# Design review: a nanobody against a PIN domain-containing protein

Target, a PIN domain-containing protein from Cyanobacteriota: MKVVLDTNIFISGWLWDGRPDQILKLGEIGEINVCASEELLTELAITLSQKKFKLKLQSWGFEVHNLMDGIRNSVEIYSIPKRYFPELRDPNDGIILATAIASQADYIITGDRDLLTLENYENIPILTAIDFLNIYFPGI

Starting design, a nanobody numbered sequentially along the chain: QVQLQESGGGLVQPGGSLRLSCAASGDISGYNSLGWYRQSPGKQRELVATIFSNGGAYHVYSVKGRFTISRENAKNAWYLQMNSLKPEDTGVYYCHASPFFGVGSWGQGTQVTVSS

Backbone model:
Amino acid sequence: MKVVLDTNIFISGWLWDGRPDQILKLGEIGEINVCASEELLTELAITLSQKKFKLKLQSWGFEVHNLMDGIRNSVEIYSIPKRYFPELRDPNDGIILATAIASQADYIITGDRDLLTLENYENIPILTAIDFLNIYFPGI
Amino acid sequence: QVQLQESGGGLVQPGGSLRLSCAASGDISGYNSLGWYRQSPGKQRELVATIFSNGGAYHVYSVKGRFTISRENAKNAWYLQMNSLKPEDTGVYYCHASPFFGVGSWGQGTQVTVSS
Repeated sequence: MKVVLDTNIFISGWLWDGRPDQILKLGEIGEINVCASEELLTELAITLSQKKFKLKLQSWGFEVHNLMDGIRNSVEIYSIPKRYFPELRDPNDGIILATAIASQADYIITGDRDLLTLENYENIPILTAIDFLNIYFPGI
Repeated sequence: QVQLQESGGGLVQPGGSLRLSCAASGDISGYNSLGWYRQSPGKQRELVATIFSNGGAYHVYSVKGRFTISRENAKNAWYLQMNSLKPEDTGVYYCHASPFFGVGSWGQGTQVTVSS
């Protein structure tokens, strides 16, 4: 099962307790295949370099590049074209949709209300982390 | 990162039981996942079970219903109760603790041998 996670799912699963960390662990153990793109990973690295997150990493003895190396070793990376999305109001959401199409993902997992309102894109369902886990991994 | 030490391995007959323990050198209450892996001869290390900070557990299909992972945060420890053991469960069992995705610490391993 291929999934694309928006960057806030990585950040939440990484930094805080909750359902996003369970999704990332399922990806690490291979029960789901987490798909990304270089553009998505670049956005994630920029966000993690903010002082708040950087200081939290350093309190555990790690730098941002250590975390990004771990993520790269745990995801499948796809090349995306930038011109896929005439339907989007906000081109910043286009990276997630482009990654999902390029990877032929089965699901997009996000907390973004604008993406969730679409319900699906080109037959790729868009779900919250909670809804995905309740459907496919009940009991976690 | 914490240091981990497994115990409770040994030789057991098919159908028998063992309880593995992992002791951590520091506080694991904030760790998002704690796990058990195993490595059979000539094979790669594979997941057996993991337990999340919310107490939810995941067991791989081959051990589901026979093995139970649990955690005891007050003792910085977690456990694998192994029941109805089979020869194919033979291997070196490793504990693993992960504070976040892609990073973690491994134990030294404890041998489990299931044979008549």

All the structures and binding effects described here are computed predictions; none has been measured.

## G56S, P99R and G102E

This mutant of the starting design combines G56S in CDR2 with P99R and G102E in CDR3. It is superior by the score and becomes the running best. In the starting design, all three positions make only marginal contact with the target. Afterwards, S56 hydrogen-bonds to target Q22 and touches I140. R99 forms a salt bridge with D17, hydrogen-bonds to the backbone of W14, and lies against W60 and F62. E102 also rests on F62. A likely reason for the gain is that side chains with polar or charged groups now fill places where glycine and proline offered little, but the three replacements are not separated.

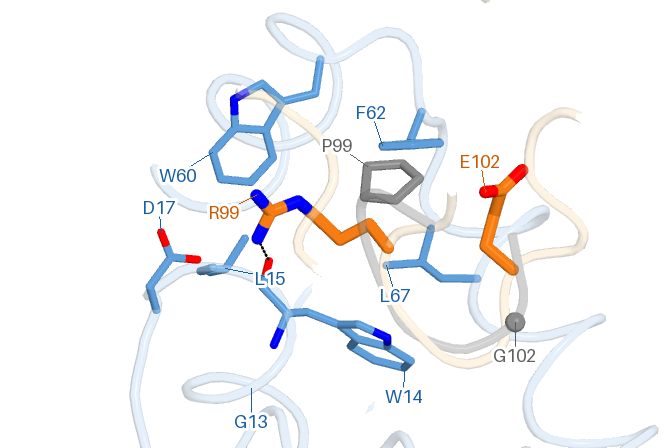
Close-up of P99R and G102E, with the old side chains in gray, the new ones in orange and target residues including W14, D17, W60 and F62 in blue. In every panel, a dashed line is a polar contact in that particular model; the text goes by what most predictions agree on, which may be fewer bonds.

## N54S, R99Q and F100H

The next mutant carries N54S in CDR2 and R99Q and F100H in CDR3. The modelled interaction gets much weaker, so the running best stays. Before the change, N54 has only a slight contact with target Q22, whereas R99 holds D17, W14, W60 and F62, and F100 sits against W14, D21, L24 and K25. The mutant has no reliable predicted pose, so its new contacts cannot be read. Glutamine lacks arginine's charge and cannot form the salt bridge with D17, which may contribute, though the blame cannot be divided among the three.

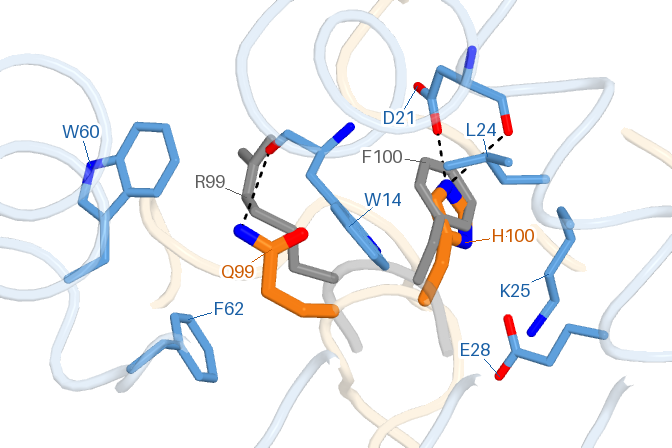
Close-up of R99Q and F100H, with target residues including W14, L24, K25, W60 and F62.

## F100P

Here a single CDR3 replacement, F100P, is made in the running best. The score hardly moves, and the running best is kept. F100 touches target W14, D21, L24 and K25, and its backbone hydrogen-bonds to W14. P100 keeps only the contact with L24. Elsewhere, N32 and Y37 lose hydrogen bonds to the G13 backbone and to K25, while S53 gains one to D17. The smaller proline plausibly gives up contact area, but the contacts do not explain why the score stays level despite these losses.

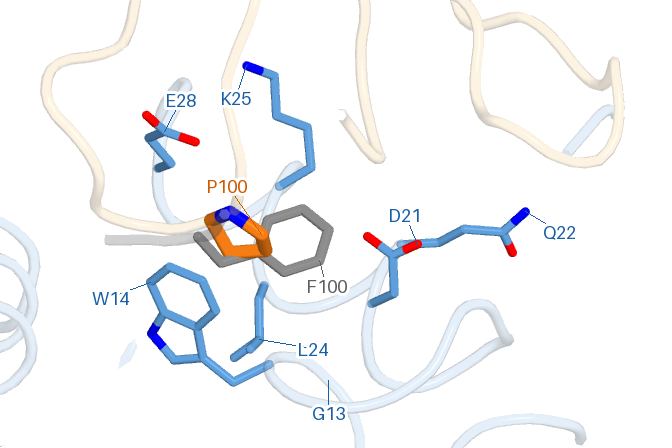
Close-up of F100P, with target residues including W14, D21, L24 and K25.

## R99K

This mutant replaces arginine with lysine at CDR3 position 99. By the score it is about equal to the running best, which stays in place. R99 pairs with target D17, hydrogen-bonds to the W14 backbone, and touches W60 and F62. K99 keeps the W14 hydrogen bond and both aromatic contacts, and adds contact with W14 and L57, but its salt bridge with D17 is gone. Binder F101 also loses its contact with W14. Lysine keeps the positive charge, which probably helps it stand in for arginine here.

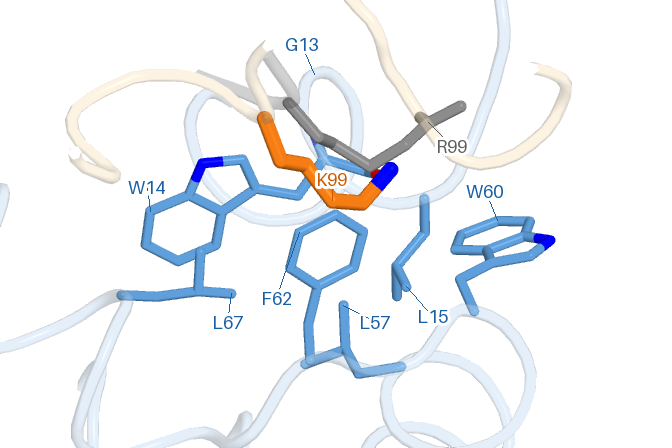
Close-up of R99K, with target residues including W14, L57, W60 and F62.

## G30K

One CDR1 residue changes in this mutant: G30K. The modelled interaction gets stronger, and K30 is carried forward in the new running best. G30 has no lasting contact with the target. K30 hydrogen-bonds to the backbone of target W60 and lies along W60 and F62, while F100 loses its contact with W14. The likely benefit is simple: glycine has no side chain to offer, whereas lysine brings both a long chain and a polar end to this aromatic patch.

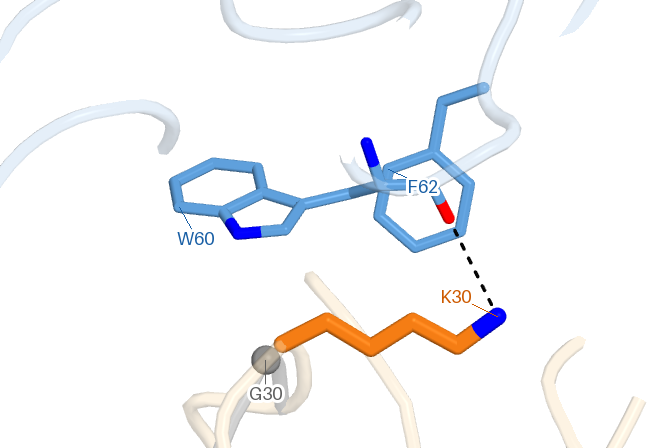
Close-up of G30K, with target residues W60 and F62.

## R99N, F101I and E102G

Three CDR3 replacements come together here: R99N, F101I and E102G. The mutant is far inferior by the score, and the running best is unchanged. In that design, R99 hydrogen-bonds to the W14 backbone and touches W60 and F62, E102 touches F62, and F101 is surrounded by target W14, L24, E28, G70, I71 and S74, with a backbone hydrogen bond to E28. No dependable pose is predicted for the mutant. Isoleucine is still greasy but not aromatic, and asparagine is uncharged; either loss could matter, and the trial does not say which does.

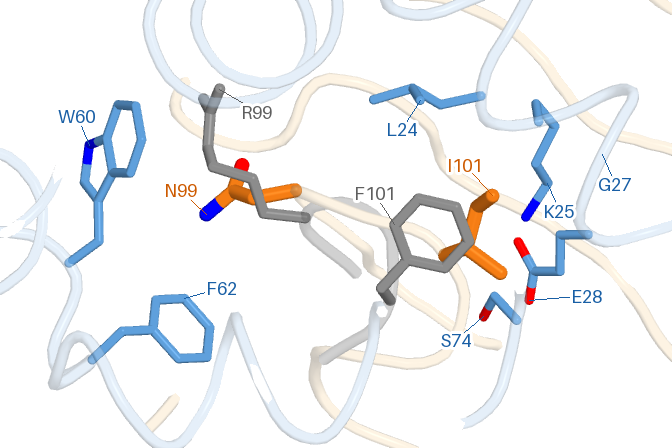
Close-up of R99N and F101I, with target residues including L24, E28, W60, F62 and S74.

## S53K

This mutant has lysine in place of serine at CDR2 position 53. It is inferior by the score, and the running best keeps S53. That serine touches target D17 and hydrogen-bonds to it. K53 still reaches D17 and forms a salt bridge, a sensible match of opposite charges. Yet K30 loses its hydrogen bond to the W60 backbone, and that loss may offset the gain. A better local charge match does not guarantee a better predicted interface.

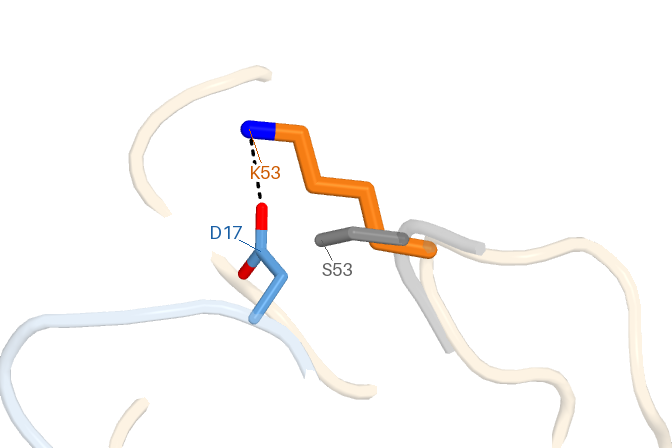
Close-up of S53K, with target residue D17.

## F100P beside K30

F100P returns, now in a running best that contains K30. This time the modelled interaction gets stronger, and P100 is carried forward. F100 touches target D21, L24 and K25, and its backbone hydrogen-bonds to W14. P100 keeps that backbone bond and the contact with L24, while N32 gains contact with D21. In the earlier background the same replacement lost the backbone bond and left the score level. Keeping it may explain the difference, which suggests that the value of proline here depends on its surroundings.

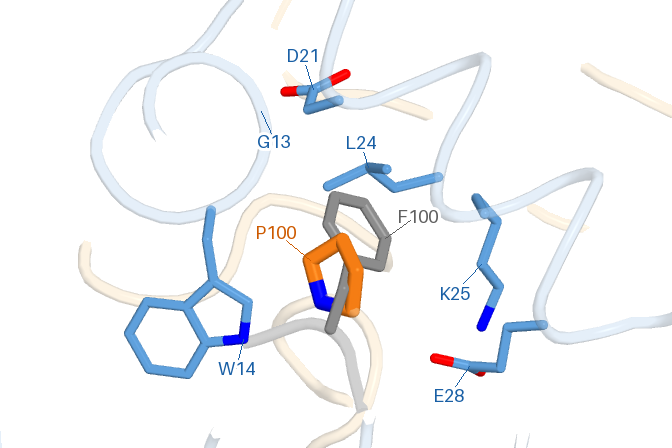
Close-up of F100P, with target residues including W14, D21, L24 and K25.

## L34A

In this mutant, CDR1 residue L34 becomes alanine. The score is essentially unchanged, and the running best still has L34. Neither side chain makes a stable contact with the target, so a small effect is unsurprising. The one recorded change is indirect: neighboring S33 loses its contact with target K25, apparently at little cost.

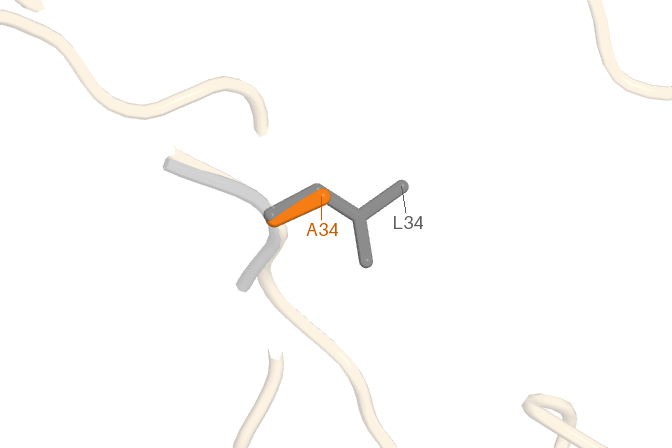
Close-up of L34A, with no target residue close enough to be drawn.

## V103F

Near the end of CDR3, V103F puts a larger, aromatic side chain in place of valine. The result is a near tie, and V103 remains in the running best. Neither residue has a stable contact with the target. Added size and aromaticity probably bring little when the side chain does not reach the other protein.

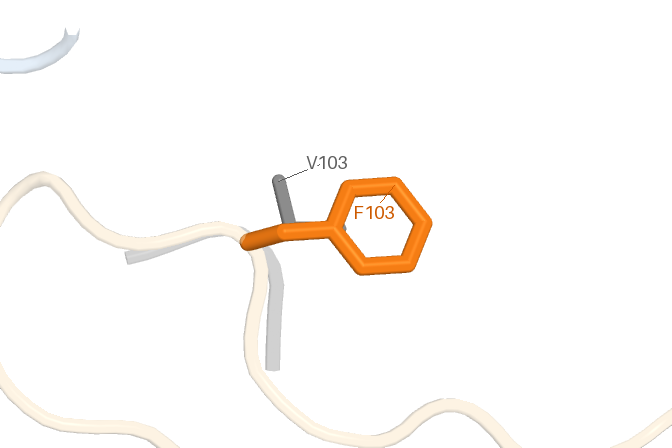
Close-up of V103F, with no target residue close enough to be drawn.

## N32A, L34A and N54D

This mutant joins N32A and L34A in CDR1 to N54D in CDR2. It is superior by the score, and all three replacements enter the running best. N32 gives up a hydrogen bond to target D21, though A32 still touches that residue. A34, like L34, makes no stable contact. D54 gains a hydrogen bond to Q22, which N54 only grazes, and R99 adds one to the G13 backbone. S33 and F101 lose contacts with K25 and F10. Since L34A alone changes little, the gain probably involves N32A, N54D or the combination; the new polar contact of D54 is one plausible source.

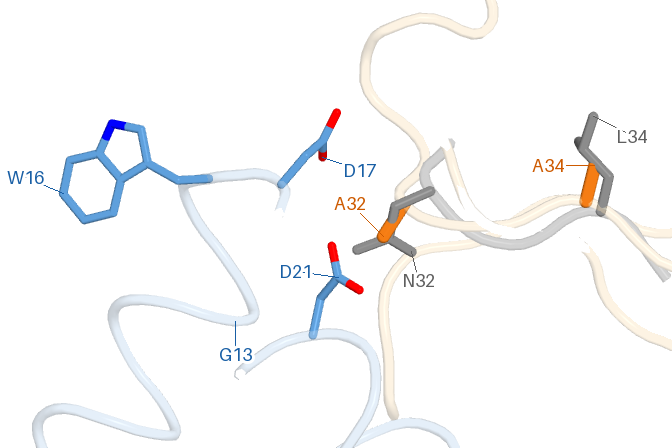
Close-up of N32A and L34A, with target residues G13, W16, D17 and D21.

## S53N, R99D and E102Y

The replacements here are S53N in CDR2 and R99D and E102Y in CDR3. The modelled interaction gets much weaker, and the running best stands. There, S53 hydrogen-bonds to target D17, E102 touches F62 and L67, and R99 combines its salt bridge to D17 with hydrogen bonds to the backbones of G13, W14 and W16. The mutant's pose is too uncertain to interpret. R99D reverses the charge facing D17, so repulsion is a reasonable suspect, but the other two replacements may share the blame.

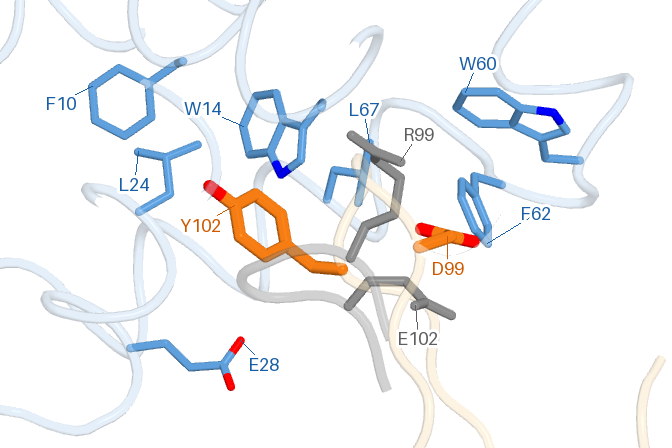
Close-up of R99D and E102Y, laid onto the earlier design's pose, with target residues including W14, W60, F62 and L67.

## K30W, R99W and F101V

This mutant brings tryptophan to positions 30 and 99 and valine to position 101. It is far inferior by the score, leaving the running best as it was. K30 hydrogen-bonds to the target's W60 backbone, R99 pairs with D17, and F101 contacts L24, G27, E28, G70, I71 and S74. None of the new contacts can be placed with confidence. Tryptophan could suit the nearby aromatic residues, but it has no positive charge, and valine is smaller than phenylalanine. These are possible causes, not separated ones.

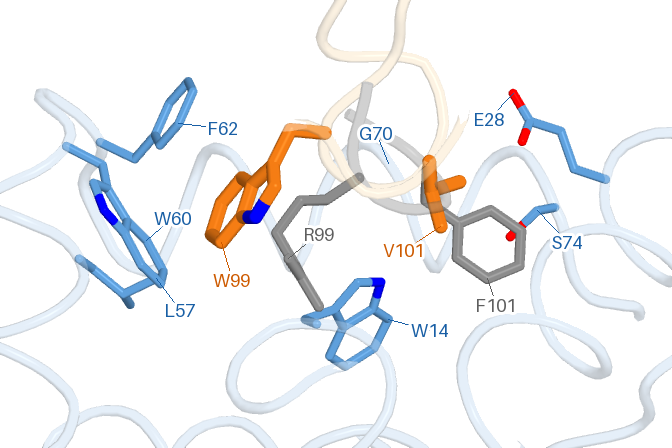
Close-up of R99W and F101V, with target residues including W14, E28, W60, F62 and S74.

## F52N, D54P and F101H

F52N and D54P in CDR2 are combined with F101H in CDR3. The predicted interaction weakens greatly, and the running best is retained. F52 rests against target Q22, K25 and I140, D54 hydrogen-bonds to Q22, and F101 fills the region around L24, E28 and I71. The mutant gives no trustworthy pose. Both phenylalanines give way to more polar residues, and proline lacks the acidic group of D54, so several useful features may be lost at once.

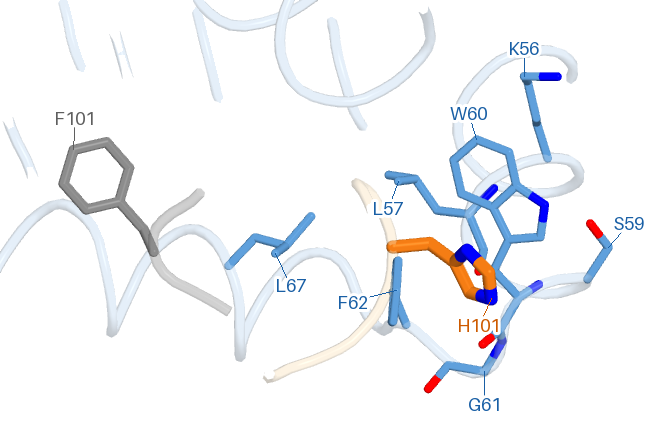
Close-up of F101H, laid onto the earlier design's pose, with target residues including L57, W60, F62 and L67.

## K30R, S33G and F101A

This mutant pairs two CDR1 replacements, K30R and S33G, with F101A in CDR3. It ranks far below the running best, which is kept. K30 contacts W60 and bonds to its backbone, S33 only brushes target K25, and F101 has the broad contacts already described. Again, no pose is secure enough to give new contacts. K30R preserves charge and S33 contributes little contact, so the loss of the large aromatic F101 is the likeliest cause, though it is not isolated.

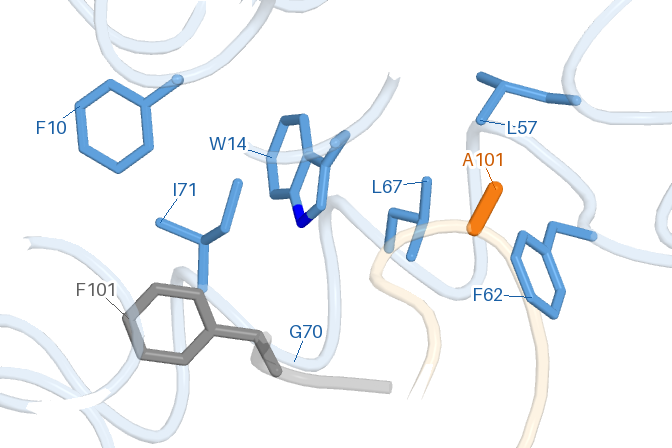
Close-up of F101A, laid onto the earlier design's pose, with target residues including W14, F62, L67 and I71.

## The overall best

The best design is the running best that emerged from N32A, L34A and N54D. It is far superior to the starting design by the score, with a confidently predicted interface; whether it really binds is unknown.

Best design: QVQLQESGGGLVQPGGSLRLSCAASGDISKYASAGWYRQSPGKQRELVATIFSDGSAYHVYSVKGRFTISRENAKNAWYLQMNSLKPEDTGVYYCHASRPFEVGSWGQGTQVTVSS

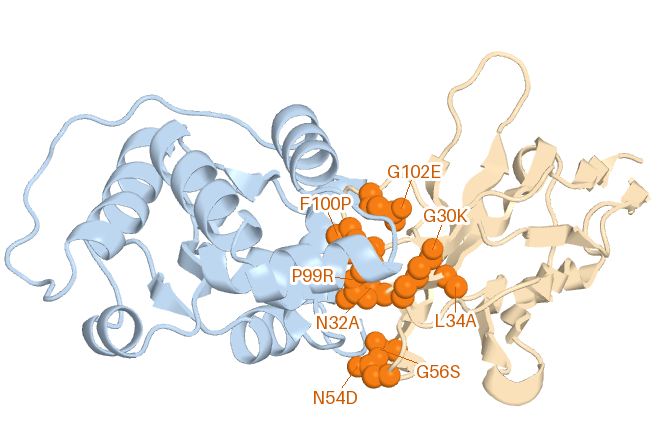
The whole final complex, with the target in pale blue, the binder in pale orange and the side chains that differ from the start as orange spheres.

## What this target wants from a binder

The predictions favor a positive side chain at position 99, near target D17, W14, W60 and F62. Arginine and lysine score alike there, while every mutant with glutamine, asparagine, aspartate or tryptophan fares far worse, always alongside other replacements. Position 30 favors lysine over glycine beside W60 and F62; arginine remains unresolved.

Position 101 appears to need phenylalanine, which fills the surface around L24, E28, G70, I71 and S74. Isoleucine, valine, histidine and alanine all appear in much weaker mutants, though never alone. F52 probably deserves the same caution. At position 100, proline is favored once K30 is present, but not clearly before.

Around Q22 and D17, small or acidic polar residues look useful: S53, D54 and S56. Lysine at 53 is predicted to be worse despite its salt bridge, while the credit for D54 and S56 is shared with their companion replacements. E102 also arrives in a successful group, so its own value is unproven.

Positions 34 and 103 have little influence in the single replacements tried. The predictions favor leaving the charged contact at 99 and the aromatic contact at 101 intact, and testing further changes one at a time.